The site on L-rhamnose mutarotase, here from Gammaproteobacteria, mixes greasy and charged chemistry at close quarters. Leucine, phenylalanine and tryptophan side chains lie among glutamates, lysines and arginines, so a binder has to cover nonpolar surface without stranding the polar groups beside it. The starting binder is a helical minibinder of 67 residues. All structures and binding effects described here come from computation, and none has been measured in a laboratory.

Target sequence: MSQTQQYCLILTLRDDAELIRQYDEYHQAGNVWPEVIKNICESGILDMQIYRHGEILVLLITASELFSFENMALRDRNNPKVVEWEQLMNRFHAVDDMTTTHKKWNVAKNVFDLKQHLISKG

Starting binder: FNLIPPSAFKSQDDLFEYLDDVLYEVDQEEKRGEGISVKEFMEIVRGYLGEEMYQDFLEYLASLIAI

The predicted pose of the binder on its target:
């Protein structure tokens, strides 16, 4: 793959120890529903990792150049299992008002990229 | 293609929810062999919002990732 895109997103979980424990548990190997995993891969995502520190999640995505957020949003919306999983995950989000927010993850700004400081070699 | 003007919305989130709903309908129509493609619709949205707000819309769609 000669060209990939990287994204970093942040989400705040409800500051509740039991809910945080459950979130971690749902994302352990074997616990994420197979249709959710399949949908991620079929959306053109090459790698996905979630790190947690306290109630803060950091989502790292490496995607192929064929990936687009609109296509993923459409795939998610058209997949009943993904919709069901999303509804389950909504229990864990801070300030989660089912009437006022569909937005969960916040895209983080890249403020430093070592490769840009190495361009004199290319 | 006739989209409700951005000024008619109380917030950017309301505008983006509207566009996401139209996007869904465009996709459903395309799958039936009707209307325009999603690619064509996204080009219309880019012109309708302008480049900066179009990037904000893409980030809005990213925010919906179900994981």
């Amino acid at each position: 793959m000669s060209q990939t895109q990287q994204y970093c997103l942040i989400l705040t979980l409800r500051d509740d120890a039991e809910l945080i424990r459950q979130y971690d548990e749902y994302h352990q190997a074997g616990n994420v529903w197979p249709e959710v995993i399949k949908n991620i891969c079929e959306s053109g995502i090459l790698d996905m990792q979630i790190y947690r520190h306290g109630e803060i999640l950091v989502l790292l995505i490496t995607a192929s150049e064929l990936f687009s957020f609109e296509n993923m949003a459409l795939r998610d919306r058209n997949n009943p299992k993904v919709v069901e999983w999303e509804q389950l995950m909504n229990r864990f989000h801070a300030v989660d008002d089912m009437t006022t927010t569909h937005k969960k993850w916040n895209v983080a700004k890249n403020v430093f990229d070592l490769k840009q400081h190495l361009i004199s070699k290319g | 293609f006739n989209l409700i003007p951005p000024s008619a919305f109380k917030s950017q989130d309301d505008l983006f929810e509207y566009l996401d709903d139209v996007l869904y309908e465009v996709d459903q129509e395309e799958k039936r062999g009707e209307g325009i493609s999603v690619k064509e619709f996204m080009e219309i949205v880019r012109g309708y919002l302008g480049e900066e707000m179009y990037q904000d819309f893409l980030e809005y769609l990213a925010s919906l990732i179900a994981i």

In the starting model, the binder's first helix lies along a target helix bearing E70, L74 and R77, with N78 just beyond. Its third helix meets target F69 and forms backbone hydrogen bonds to target K104 and W105. Its tail ends in I67, which rests among target H27, M48, I50, L59 and W105. Each mutant is made from the current lead and compared with it, and every change is in the binder.

The first mutant, Y24W, leaves predicted binding about the same. The tyrosine, in the first helix, lies against target R77. Tryptophan keeps that contact, extends to target L74 and forms a hydrogen bond with target N78. The larger ring is accommodated, but its extra contacts bring no evident gain, and the starting design remains the lead.

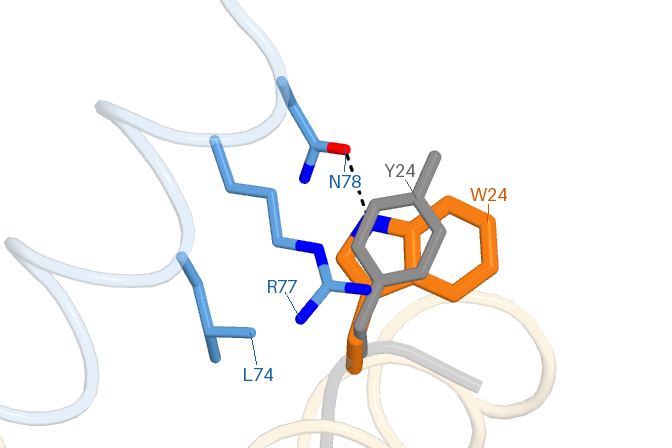
Y24W beside target L74, R77 and N78, with the old side chain in gray, the new one in orange and target residues in blue. Each close-up shows one of several predicted models, with close polar atoms joined by dashes; the text counts only contacts that most of the models share.

D21Y together with A66K also has no clear predicted effect. In the first helix, Y21 gives up the aspartate's salt bridge to target R77 and only grazes that residue. In the tail, K66 trades the alanine's backbone hydrogen bond with target W85 for one with D76, and lies against target D76, V82 and E86. Elsewhere, binder D13 gains a salt bridge to target K103. Gains and losses may cancel, and neither change is kept.

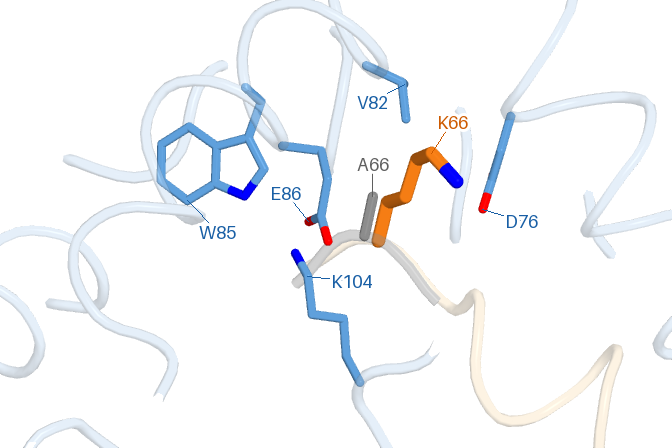
A66K with target D76, V82, W85, E86 and K104.

The calculation is indifferent to K31R. Both side chains, in the first helix, only brush target N78, so exchanging one positive residue for another at this margin alters little. The lysine stays.

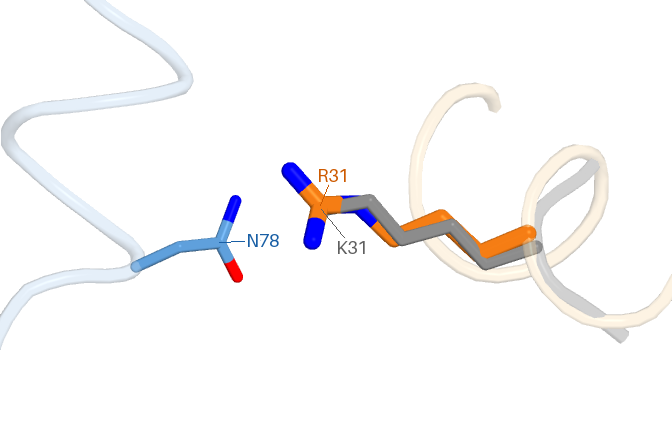
K31R near target N78.

With D14A, the modelled interaction is again essentially unchanged. Neither residue at this first-helix position makes a lasting contact with the target, which probably explains why the charge can be removed at no cost. The change is not adopted.

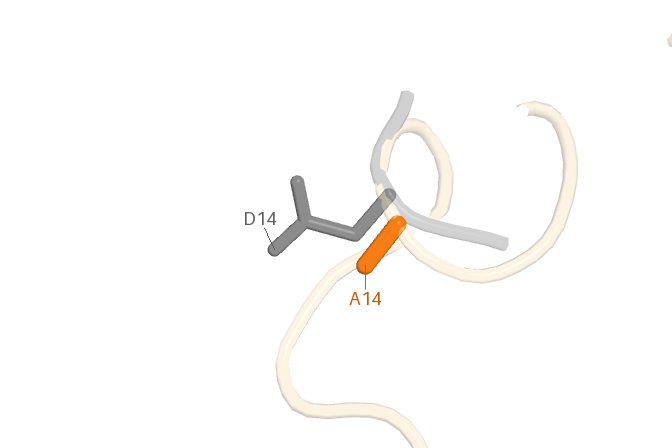
D14A, with no target residue close enough to be drawn.

A66P makes the modelled interaction stronger. Proline retains the backbone hydrogen bond to target W85 and the contact with E86, and its ring also reaches target D76 and V82. Binder D13 gains a salt bridge to target K103. The earlier mutant containing K66 had these added contacts too, without benefit, so they are unlikely to be the whole explanation. Proline may help by stiffening the tail in a shape that preserves the W85 bond. This mutant becomes the current lead.

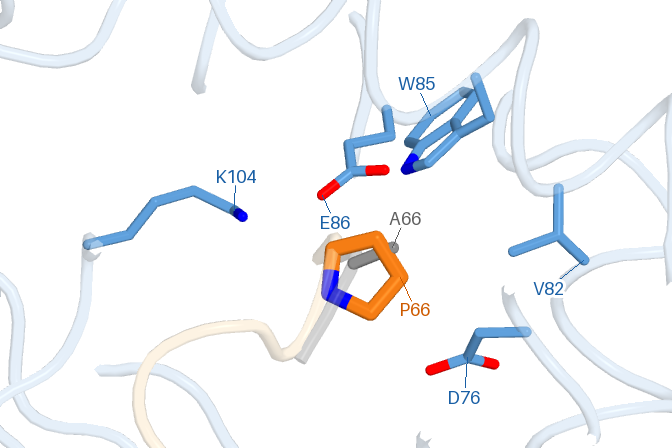
A66P with target D76, V82, W85, E86 and K104.

The mutant carrying L23N and I67R is expected to be a much weaker binder. In the lead, binder L23 covers target L74, while binder I67 sits among target H27, M48, I50, L59 and W105, with a backbone hydrogen bond to target Y23. The mutant cannot be placed reliably on the target, so its contacts are unknown. Both changes put polar groups where nonpolar surfaces met, a plausible cause of the loss, but their shares cannot be separated. Both are discarded.

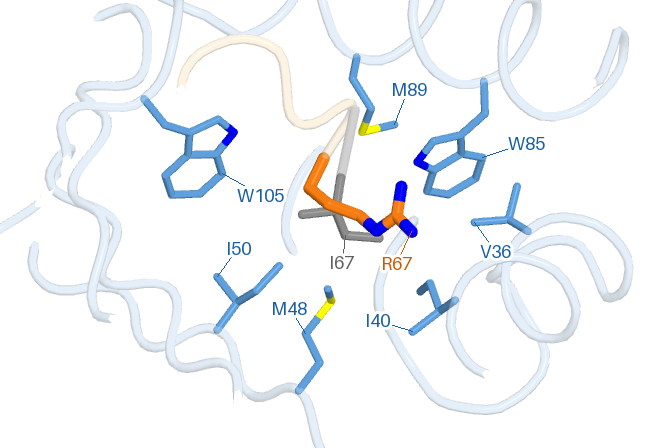
I67R with target V36, I40, M48, I50, W85, M89 and W105.

For L64I, the predicted effect is negative. Like the leucine, isoleucine at this third-helix position touches target H102 and makes a backbone hydrogen bond to K104. The neighboring binder residue I65, however, loses contact with target L59. Isoleucine branches next to the backbone, which may nudge the tail out of position. The lead keeps its leucine.

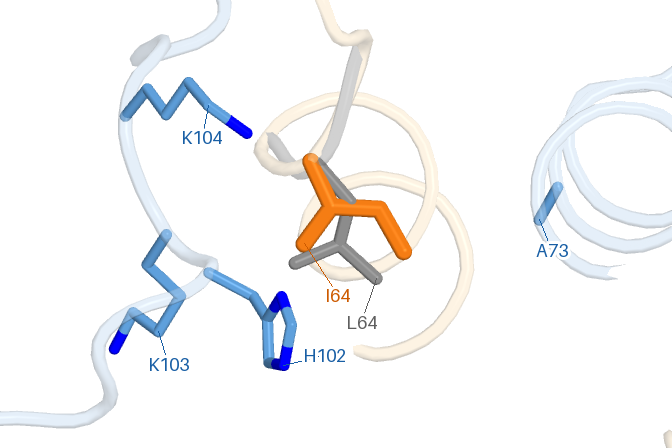
L64I with target A73, H102, K103 and K104.

Y24H combined with Y60V is strongly disfavored by the calculation. Histidine still lies against target R77, as the tyrosine did. In the third helix, Y60 had rested on target K103, and the shorter valine finds no steady partner. The binder also loses the salt bridge from D13 to K103, the hydrogen bond from Q28 to N78 and the backbone bond from L64 to K104. The losses span both ends of the interface, so neither change can be blamed alone, and the lead stands.

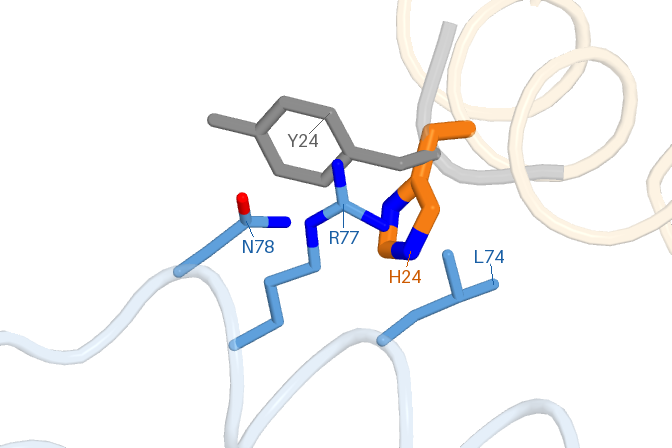
Y24H with target L74, R77 and N78.

Predicted binding is much weaker with A62Y. The alanine, in the third helix, touches only target F69, whereas tyrosine reaches in among target Y7, L9, I61, F67, F69 and M72. Binder L58 and L61 pick up contacts as well. Farther along, however, binder L64 loses its backbone bond to target K104, I65 leaves target L59, and P66 leaves target V82. The bulky ring appears to win its own contacts by displacing the end of the chain, so alanine is retained.

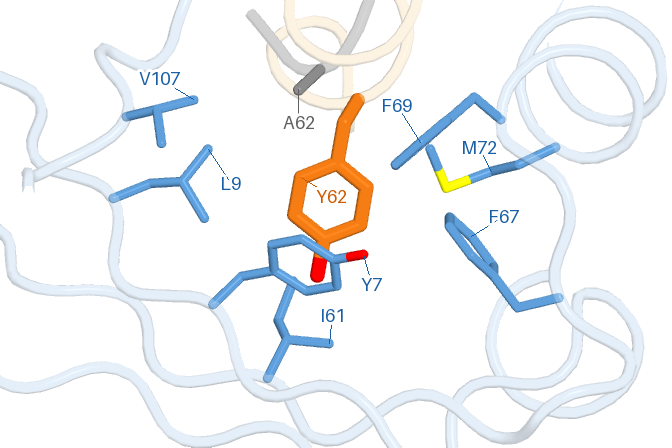
A62Y among target Y7, L9, I61, F67, F69, M72 and V107.

With D13E and L58R, the modelled interaction gets weaker. Binder L58, in the third helix, only skims target F69 and E70, and arginine there forms a salt bridge with E70. In the first helix, E13 loses the aspartate's salt bridge to target K103 and merely grazes K104. Binder Y60 and S63 also lose contact with K103, and the backbone bond between S63 and K104 disappears. The new ion pair seemingly cannot repay this loosening, though either change could contribute to it. Neither is carried forward.

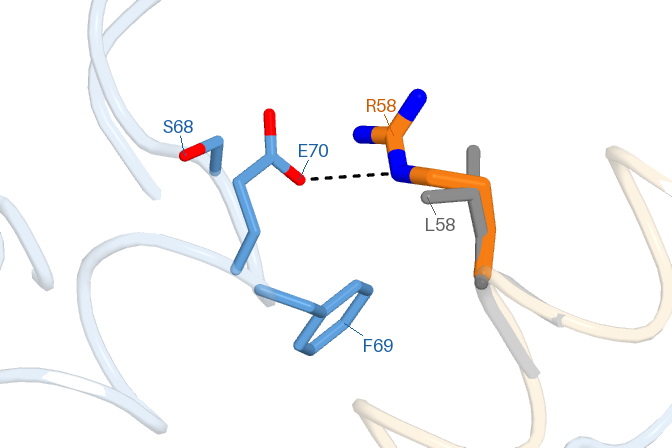
L58R near target S68, F69 and E70.

L58M paired with S63T is disfavored by the calculation. Methionine is as marginal to target F69 and E70 as leucine was. Threonine keeps the serine's backbone hydrogen bonds to target K104 and W105 and its contact with K103, and adds a contact with W105. These contacts do not explain the decline. A branched side chain might strain this closely paired stretch of the third helix, but S63T is not tested alone. The lead is unchanged.

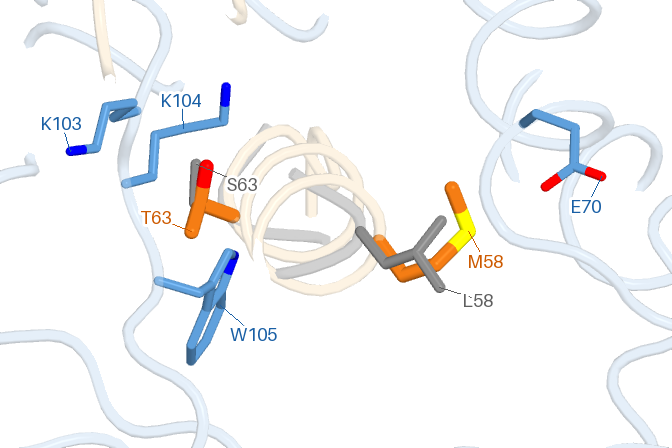
S63T and L58M with target E70, K103, K104 and W105.

L23N together with Q28N has a large negative predicted effect. In the lead, binder L23 lies on target L74 and binder Q28 forms a hydrogen bond with target N78. The mutant has no dependable bound arrangement. Asparagine is more polar than leucine and shorter than glutamine, so both first-helix contacts could suffer. L23N is common to this mutant and the earlier one that could not be placed, which casts suspicion on it without isolating it. The pair is dropped.

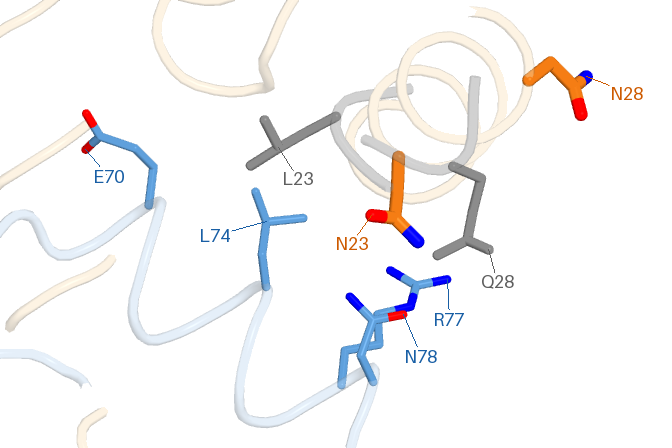
L23N and Q28N, laid onto the earlier design's pose, with target E70, L74, R77 and N78.

The mutant with D20Y and D27Y is expected to be a stronger binder. In the first helix, Y20 replaces a salt bridge to target R77 with contacts to A73 and R77 and a hydrogen bond to the A73 backbone. Y27 gives up the aspartate's hydrogen bond to target N78 and lies against both L74 and N78. Between them, binder Y24 gains contacts with L74 and N78, including a hydrogen bond to the latter. A row of aromatic rings probably covers this partly nonpolar helix better than the small carboxylates did, although the credit belongs to the pair. Both changes join A66P in the current lead.

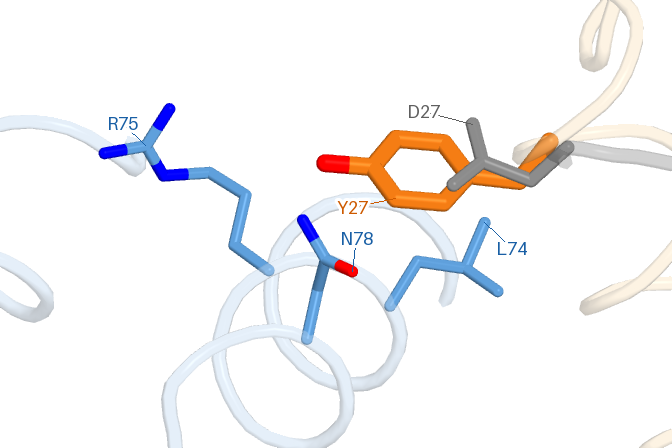
D27Y with target L74, R75 and N78.

L23Q alone makes predicted binding much weaker. Glutamine still touches target L74, and the other differences are distant, with binder I65 shifting from target M72 to F69. The likely cost is chemical: an amide held against a leucine gives up water without gaining a hydrogen-bond partner. This reading also fits both mutants containing L23N. Leucine stays.

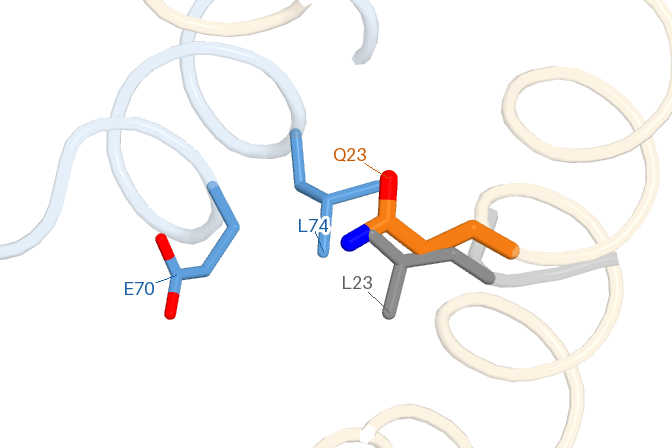
L23Q with target E70 and L74.

Y24F is neutral in the calculation. Phenylalanine keeps the tyrosine's contacts with target L74, R77 and N78 but cannot make its hydrogen bond to N78. The hydroxyl therefore seems dispensable, in line with the earlier tolerance of tryptophan. The lead retains Y24.

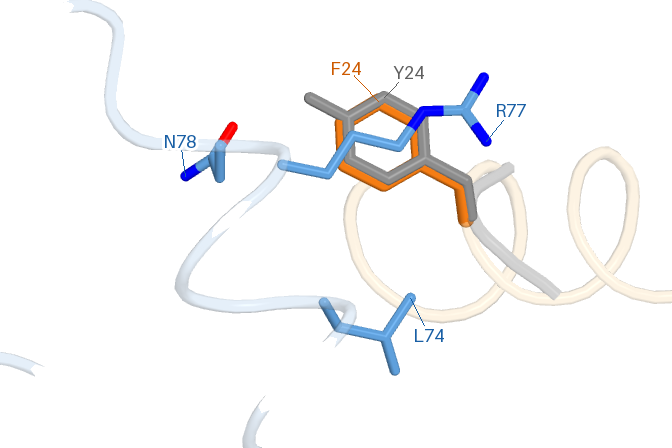
Y24F with target L74, R77 and N78.

Predicted binding holds level with L58G. The leucine's slight contacts with target F69 and E70 shrink to a slight contact with F69. Elsewhere, binder D13 and Y60 reach target H102, and binder I65 reaches F69. Removing the side chain has no apparent cost, which suggests that it contributes little. The change is not kept.

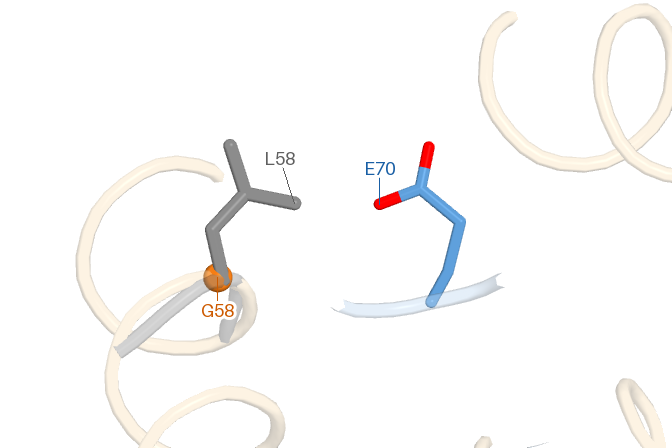
L58G near target E70.

L58S likewise leaves the modelled interaction about where it was. Serine only brushes target F69, while binder I65 gains contact with F69 and binder I67 loses contact with target M48. A small polar residue appears as acceptable here as leucine, and the lead stays in place.

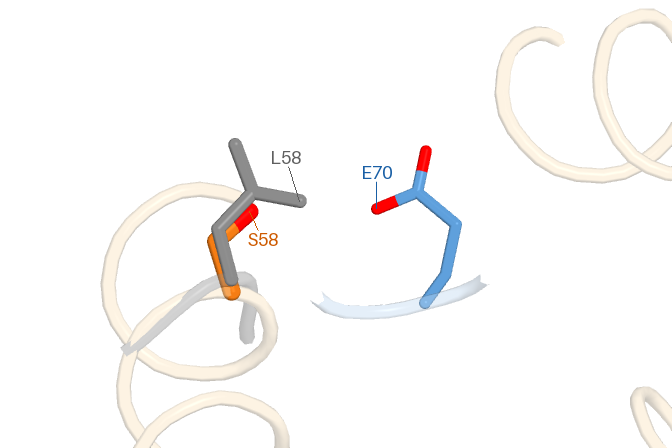
L58S near target E70.

The best design overall carries D20Y, D27Y and A66P. Its predicted binding is much stronger than that of the starting binder, and its interface is modelled with confidence.

Final binder: FNLIPPSAFKSQDDLFEYLYDVLYEVYQEEKRGEGISVKEFMEIVRGYLGEEMYQDFLEYLASLIPI

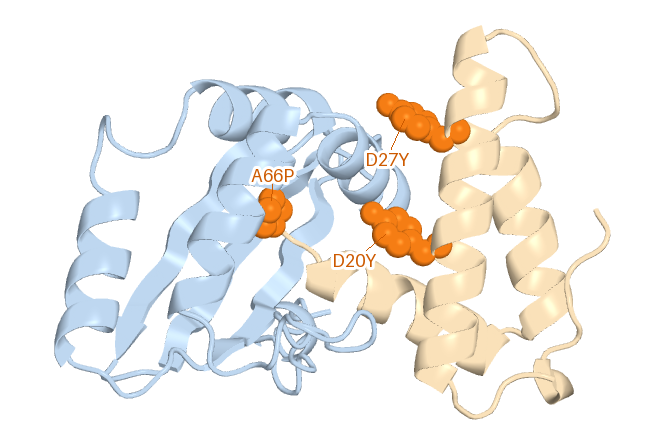
The final complex, with the target in pale blue, the binder in pale orange and side chains that differ from the start as orange spheres.

On the binder's first helix, the predictions favor a nonpolar leucine at position 23 against target L74, flanked by aromatic rings that cover target A73, L74, R77 and N78. Tyrosines at binder positions 20 and 27 are favored as a pair, and position 24 accepts tyrosine, phenylalanine or tryptophan. Binder D21 and Q28 supply polar contacts to target R77 and N78, though their individual worth is untested. Polar amides at position 23 are best avoided.

At the other end, the predictions favor preserving the backbone hydrogen bonds to target K104, W105 and W85, with a small alanine at binder position 62, leucine over isoleucine at 64 and proline at 66. Binder Y60, S63 and the nonpolar I67 are prudent to keep, although each was changed only alongside another residue, and I65 sits against target L59 and M72. Binder positions 14, 31 and 58 appear to offer some freedom. Added bulk or new ion pairs are not favored when they come at the expense of this backbone pairing and the seating of the tail.